# Reading a nanobody interface with a DUF2283 protein

The target is a DUF2283 domain-containing protein from Brevibacillus: MDIHNHAALMEILEKAYVNQQVQITYTDWEGDEQEDEVVTTFRGTLLGVSLVDNEFEEKDLALRFLEDDDEVELLMEIPADEQDLGVSEEQLVRIFGTEAELVLAK

The starting binder is a nanobody: QLQLVESGGGLVQAGGSLRLSCTASGSTHKSGWFRQGPGKEREFVASIRWKSGNTYYVDSVKGRFTISRDNAKNTLYLQMNSLKSEDTAVYYCAAKIKTMSSAETHWGKGTRVTVSS

Predicted complex (target, then binder):
């Protein structure tokens, strides 16, 4: 299922993924000076999500996870344009950021 | 601390051109220009991504303004052509520094552009 608006994205995250243990894969396409991309993976429980505007005509998608006893925060900028925000499947959601991609798999 | 220094503002007649520059004291991931006209809120004008070079513009400047950067000099440019009186504003350079868990926007002090008819 394609995700085309912010409200639908937040509803999927809040209703299907909050309080669920997930495998997280965060791929930063901007990378660093030496790499074209940087991939971060971990497994944790999604505690909460928020979406707020930023100055650059984008939205900040903020996610809080519990990895073992540690809280992990992830902030990904997503388009303010409500088109092609992600894909939702039965056990997986893929979210397209402006500079990164986030996959949560149950 | 990241420092941003703008230059290139001034008085120009309608239809004229100006080129703004912004020199950063370090690397940034996303940089852009904002402006604040008399009695108005600050608005987005244009942005550019450090690595991809992708650019974005507010509709009112598309086709007239061009954002660019020189990565070797850590310098951001705004070429403003076909200037109109409504482009009169203080122009601010802005840059984002981002980690996985945070994003922080840094602002320059601004450079004034006045477009006269």
């Amino acid at each position: 299922m394609d995700i085309h608006n912010h409200a639908a994205l937040m509803e999927i995250l809040e209703k299907a993924y909050v309080n669920q243990q997930v495998q997280i894969t965060y791929t930063d396409w901007e990378g660093d000076e030496q790499e074209d991309e940087v991939v971060t993976t971990f497994r944790g429980t999604l505690l909460g999500v928020s979406l707020v505007d930023n100055e650059f005509e984008e939205k900040d998608l903020a996610l809080r996870f519990l990895e073992d006893d540690d809280e992990v925060e992830l902030l990904m900028e997503i388009p303010a344009d409500e088109q092609d925000l992600g894909v939702s499947e039965e056990q997986l959601v893929r979210i397209f950021g402006t500079e990164a991609e986030l996959v949560l798999a149950k | 601390q990241l420092q941003l220094v703008e230059s290139g503002g001034g008085l120009v007649q309608a239809g004229g051109s100006l080129r703004l520059s912004c020199t950063a004291s370090g690397s940034t991931h996303k940089s852009g220009w904002f402006r604040q006209g008399p009695g108005k809120e600050r608005e987005f004008v244009a942005s550019i991504r450090w690595k991809s070079g992708n650019t974005y513009y507010v509709d009112s400047v598309k086709g007239r303004f061009t954002i660019s950067r020189d990565n070797a000099k850590n310098t951001l440019y705004l070429q403003m052509n076909s200037l109109k009186s409504e482009d009169t504003a203080v122009y601010y350079c802005a840059a984002k520094i981002k980690t996985m868990s945070s994003a922080e926007t840094h602002w320059g002090k601004g450079t004034r552009v006045t477009v006269s008819s």

The site is largely acidic, with target E30, E55, E58, E77 and E99 alongside the aromatic Y26 and F56 and a strand bearing L74 and L75. Numbering runs sequentially along each chain, not by an antibody scheme.

Every structure and binding outcome here is a computed prediction, not a measurement. Each mutant changes the binder and is compared with the baseline, the best design so far.

## 1. S101Q/S102G

If we swap in S101Q/S102G, does the binder hold on any differently?

Result: Yes, its predicted hold is far weaker. In the baseline, S101 rests against target E73 and S102 grazes target L75. The mutant cannot be placed reliably, so its contacts offer no explanation.

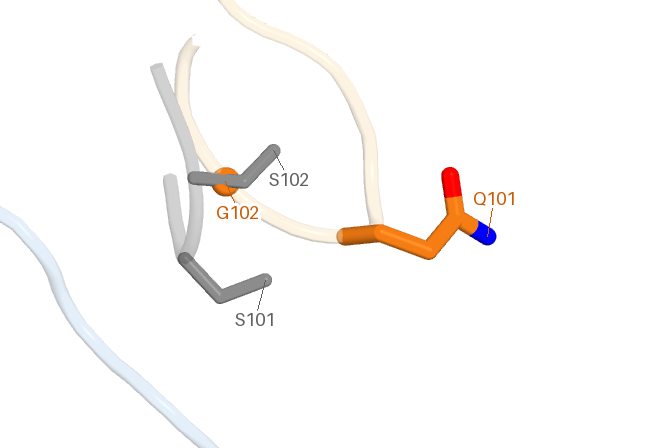
S101Q/S102G, with the old binder laid onto the new pose, old side chains gray and new ones orange; target residues, blue elsewhere, are too distant to draw. Throughout, dashed lines are the polar contacts of just the one model drawn; the text goes by what most predictions agree on, which may be fewer bonds.

## 2. S31M/M100F

How does binding shift, if at all, with S31M/M100F?

Result: Predicted binding shifts upward, and this mutant becomes the baseline. Position 31 only grazes target F56 either way. F100 keeps methionine's contacts with target Y26, T40 and L74 and its backbone hydrogen bond to L75, while adding E73. The ring may fill this patch better, though the two changes are not separated.

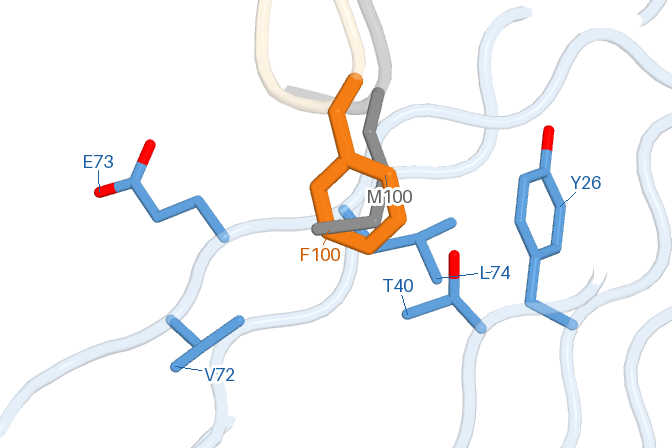
M100F beside target Y26, T40, V72, E73 and L74.

## 3. R49Y

Does R49Y leave binding better or worse than the baseline?

Result: Better, by prediction, and Y49 is carried forward. Arginine forms salt bridges with target E30, E58, E77 and E99. Tyrosine instead hydrogen-bonds to E58, E77 and T98 and lies against E77, T98 and E99. Even amid acids, a hydroxyl-bearing ring apparently fits better than a flexible positive charge.

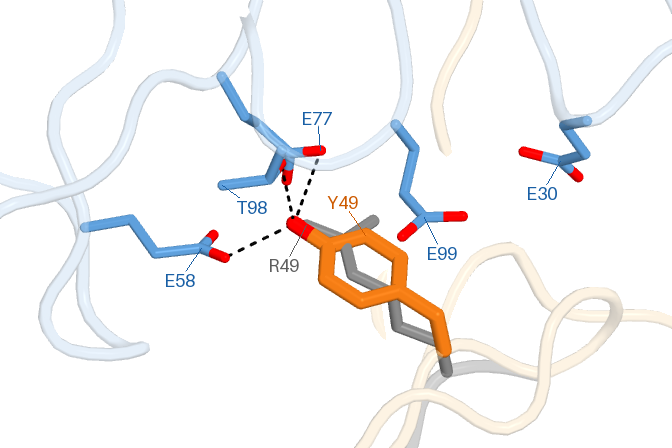
R49Y among target E30, E58, E77, T98 and E99.

## 4. A103S

Does the binder hold on any differently with A103S?

Result: Not really; predicted binding is about the same, and A103 stays. Alanine brushes target L75, while serine brushes both L75 and D60. Such marginal contact probably gives the hydroxyl little to do.

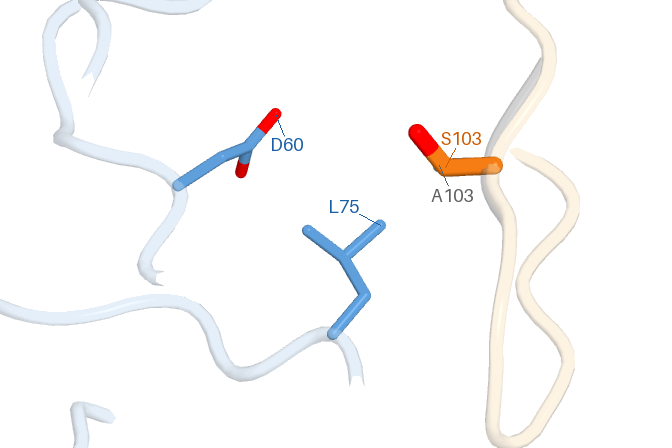
A103S near target D60 and L75.

## 5. Y49F

Which way, if any, does Y49F move binding?

Result: Downward in the prediction. Phenylalanine still meets target T98 and E99, and adds E30, but loses the hydrogen bonds to E58, E77 and T98. Since only the hydroxyl is removed, those bonds likely account for part of tyrosine's value.

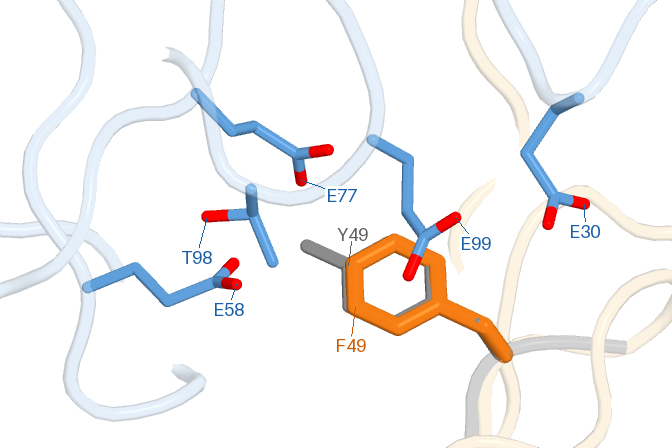
Y49F among target E30, E58, E77, T98 and E99.

## 6. K30H

Is binding better or worse with K30H?

Result: Worse, as modelled. Both side chains lie against target F56, but histidine loses lysine's salt bridges to E58 and E77. Shorter and mostly neutral, it seems a poor partner for these acids.

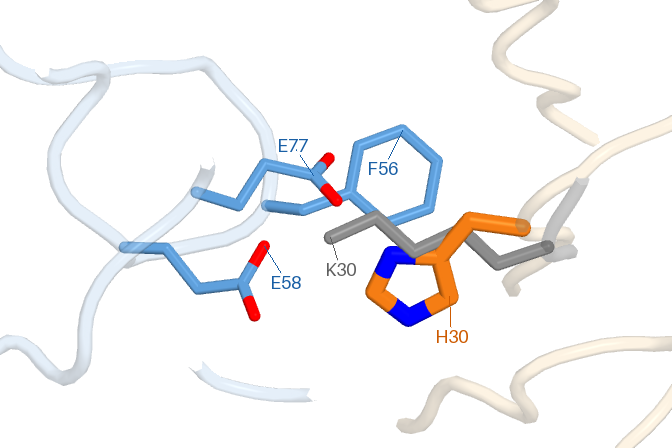
K30H beside target F56, E58 and E77.

## 7. S47D

If we introduce S47D, does the hold change?

Result: Yes, the predicted hold weakens. Aspartate keeps serine's contact with target F56, but binder F44 loses its own contact with that ring. A plausible cause is the cost of placing negative charge beside a hydrophobic ring on an acidic surface.

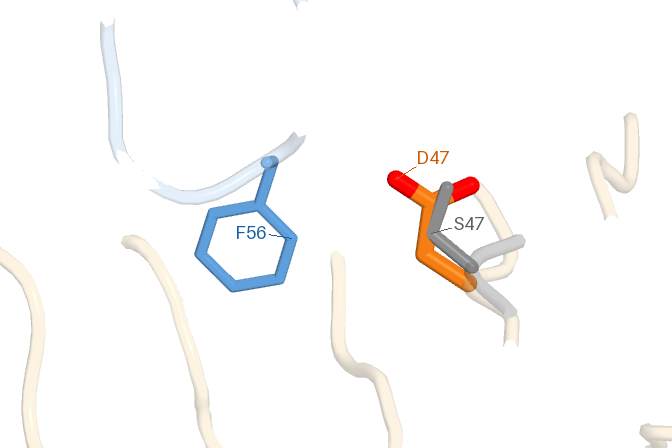
S47D beside target F56.

## 8. S52N/N54A

Can you tell how binding shifts with S52N/N54A?

Result: It is predicted to fall. Binder S52 and N54 both hydrogen-bond to target E99. N52 keeps its bond and adds bonds to target E30, whereas A54 scarcely reaches E99. The loss at 54 may outweigh the gain at 52, but neither change is tested alone.

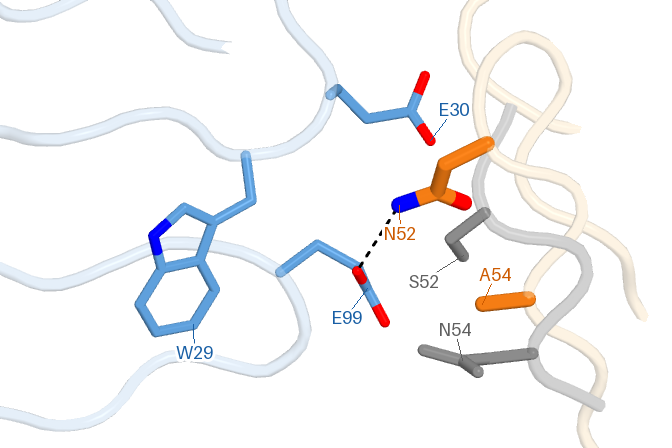
S52N/N54A near target W29, E30 and E99.

## 9. G32Y/K51R

Does G32Y/K51R bind better or worse than the baseline?

Result: Far worse, by prediction. In the baseline, G32 skims target F56, and K51 hydrogen-bonds to the backbone of target E30, D32 and E35. The mutant has no dependable modelled position. Tyrosine might crowd the interface, or arginine might misfit the loop, but we cannot tell.

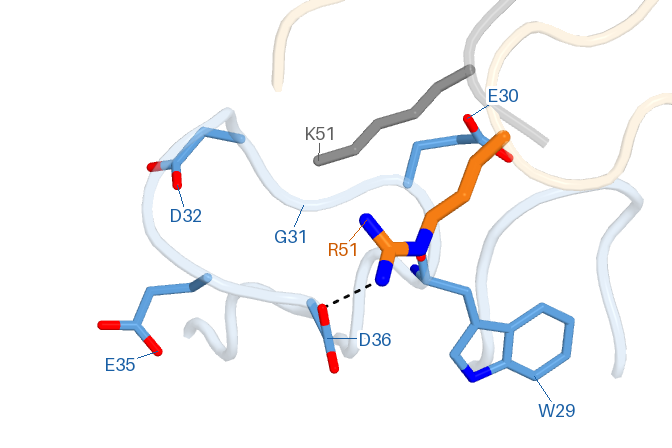
K51R with target W29, E30, G31, D32, E35 and D36.

## 10. T105S

Does swapping in T105S alter the binder's hold?

Result: Yes, the computed hold loosens. Serine hydrogen-bonds to target E55 but gives up threonine's contact with F56, which binder F44 also loses. Threonine's methyl group may help organize the packing around that ring.

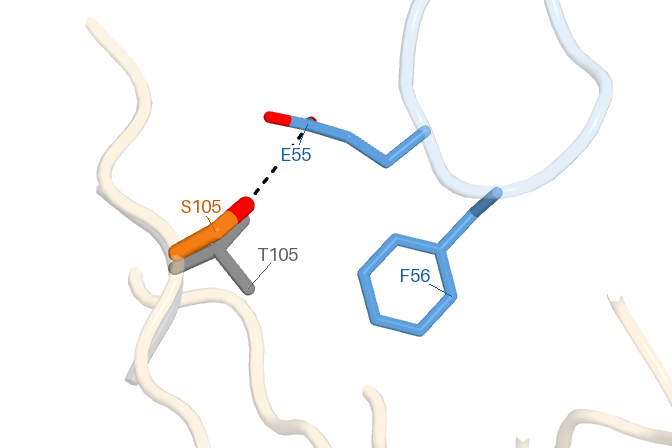
T105S beside target E55 and F56.

## 11. F100I

How does binding move, if at all, with F100I?

Result: Predicted binding drops. Isoleucine retains target Y26, T40 and the backbone bond to L75, but loses E73 and L74. This single change suggests that the patch rewards the reach of a broad ring over a short, branched hydrophobe.

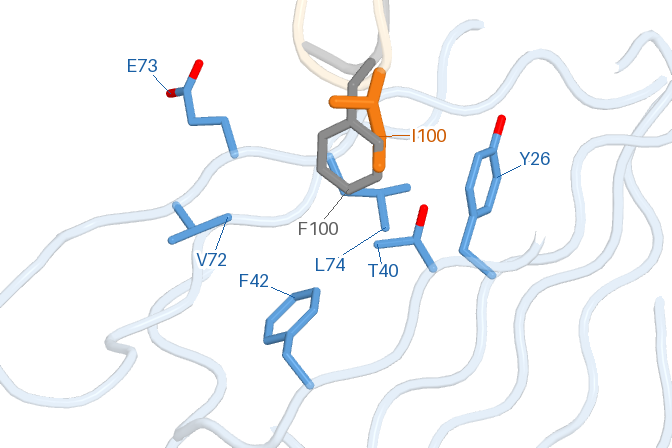
F100I with target Y26, T40, F42, V72, E73 and L74.

## 12. Y49R/F100R

Is Y49R/F100R better or worse at binding?

Result: Far worse in the prediction. R49 trades tyrosine's hydrogen bonds for salt bridges to target E58, E77 and E99, undoing the favorable change in mutant 3. R100 loses target E73 and brings charge against Y26 and L74, which may add to the cost. An acidic target does not reward positive charge everywhere.

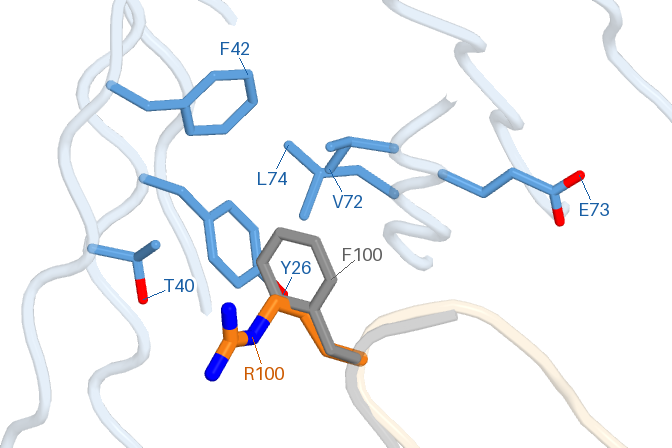
F100R with target Y26, T40, F42, V72, E73 and L74.

## 13. K96F/A103L

With K96F/A103L, does the binder hold on differently?

Result: Yes, its predicted hold is far weaker. Baseline K96 lies against target F56 and forms salt bridges to D60 and E77, while A103 grazes target L75. Phenylalanine cannot make those bridges, but the mutant's placement is too uncertain to assign a cause.

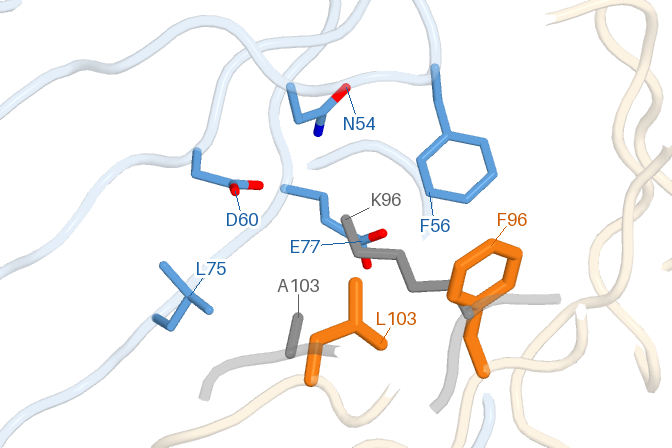
K96F/A103L with target N54, F56, D60, L75 and E77.

## 14. K96R

What shift in binding, if any, comes with K96R?

Result: An upward one, as computed, and R96 joins the baseline. Arginine keeps the salt bridges to target D60 and E77 and the contact with F56, and now also presses against target N54 and E77. Its broad, flat charged group probably adds packing without sacrificing charge pairing. The gain comes despite binder Y49 losing its bond to target T98.

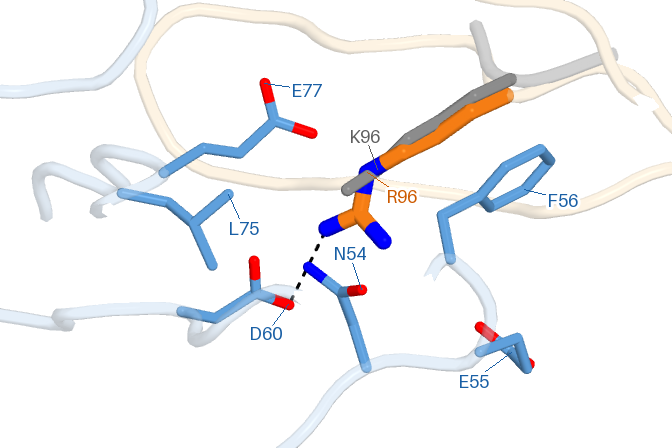
K96R among target N54, E55, F56, D60, L75 and E77.

## 15. S52W

Does S52W leave binding better or worse?

Result: Neither; predicted binding looks about equal, so S52 stays. Tryptophan gives up the hydrogen bond to target E99, but bonds to W29 and E30 and leans on E30 and D36. The gains and the loss may simply cancel.

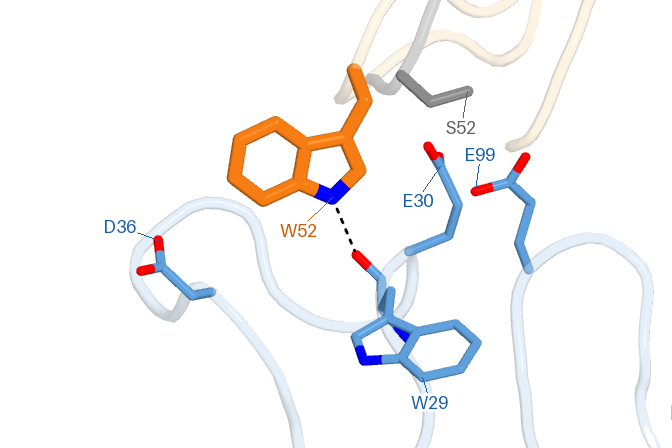
S52W near target W29, E30, D36 and E99.

## 16. R96L/T105N

If we swap in R96L/T105N, is the hold any different?

Result: Yes, it is predicted to weaken. L96 keeps target F56 but loses target N54 and the salt bridges to D60 and E77. N105 hydrogen-bonds to target E55, as T105 does in this baseline. The missing charge is the likelier cause, though it is not isolated.

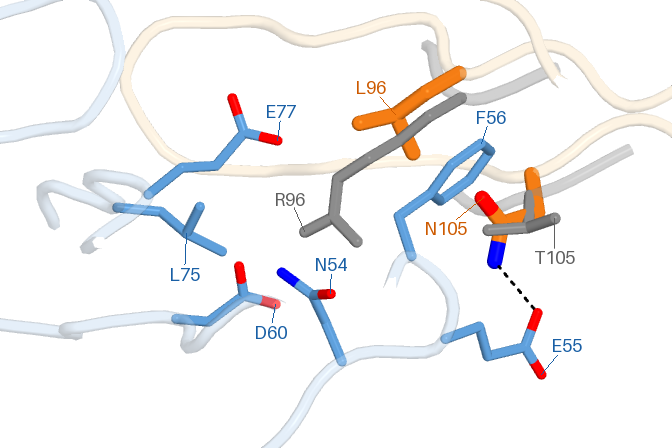
R96L/T105N among target N54, E55, F56, D60, L75 and E77.

## 17. R96K/S102Y

How does binding respond to R96K/S102Y?

Result: Predicted binding falls steeply. Lysine keeps the salt bridges but loses arginine's packing against target N54 and E77. Y102, like serine, only brushes target L75. The drop exceeds the gain from K96R, hinting that tyrosine also costs something, although the contacts do not show why.

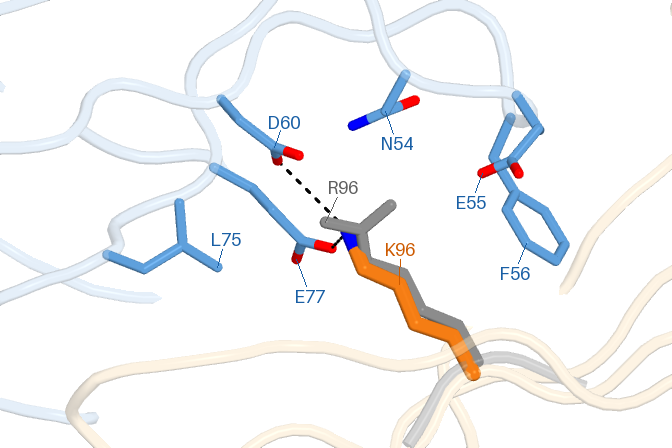
R96K among target N54, E55, F56, D60, L75 and E77.

## 18. A94W/F100M

Is binding better or worse with A94W/F100M?

Result: Far worse, as modelled. W94 presses on target F56, which alanine hardly reaches, but binder S47 loses that ring and R96 loses target N54. M100 gives up target E73. Crowding at 94 and the missing ring at 100 could both contribute.

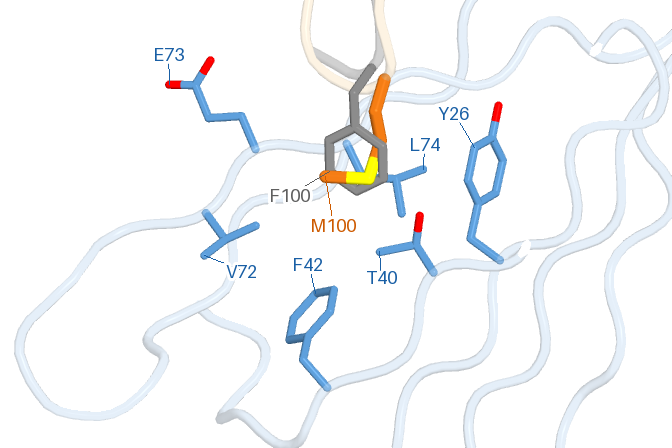
F100M with target Y26, T40, F42, V72, E73 and L74.

## What does this target want from a binder?

The best design carries S31M/R49Y/K96R/M100F and is predicted to bind far better than the start: QLQLVESGGGLVQAGGSLRLSCTASGSTHKMGWFRQGPGKEREFVASIYWKSGNTYYVDSVKGRFTISRDNAKNTLYLQMNSLKSEDTAVYYCAARIKTFSSAETHWGKGTRVTVSS

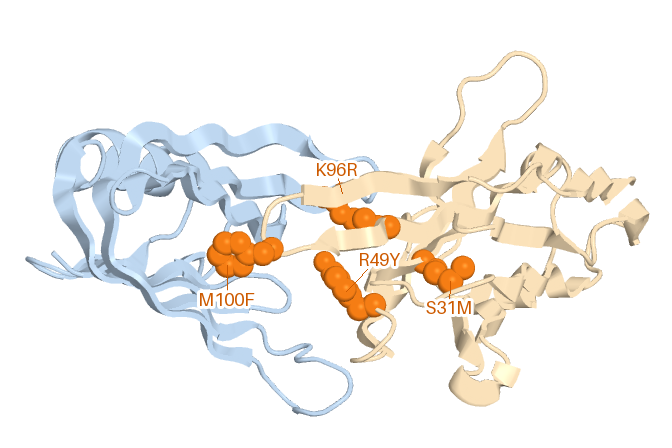
The final complex, with the target pale blue, the binder pale orange and side chains that differ from the start as orange spheres.

The predictions favor positive charge at particular binder positions: lysine at 30 for target E58 and E77, and arginine at 96 for target D60 and E77. Both also contact target F56, as do binder F34, F44 and S47. At 49 they favor tyrosine, whose hydroxyl can bond to the acids. At 100 they favor phenylalanine, covering target Y26, T40, E73 and L74 while its backbone pairs with L75. Threonine beats serine at 105, and the contribution of M31 remains unresolved.

They disfavor aspartate at 47, histidine at 30, and losing the hydroxyl at 49 or the ring at 100. Bulky residues at 32, 94, 102 and 103 all appear in mutants predicted to bind far worse, but always alongside another change, so they warrant caution rather than a firm rule.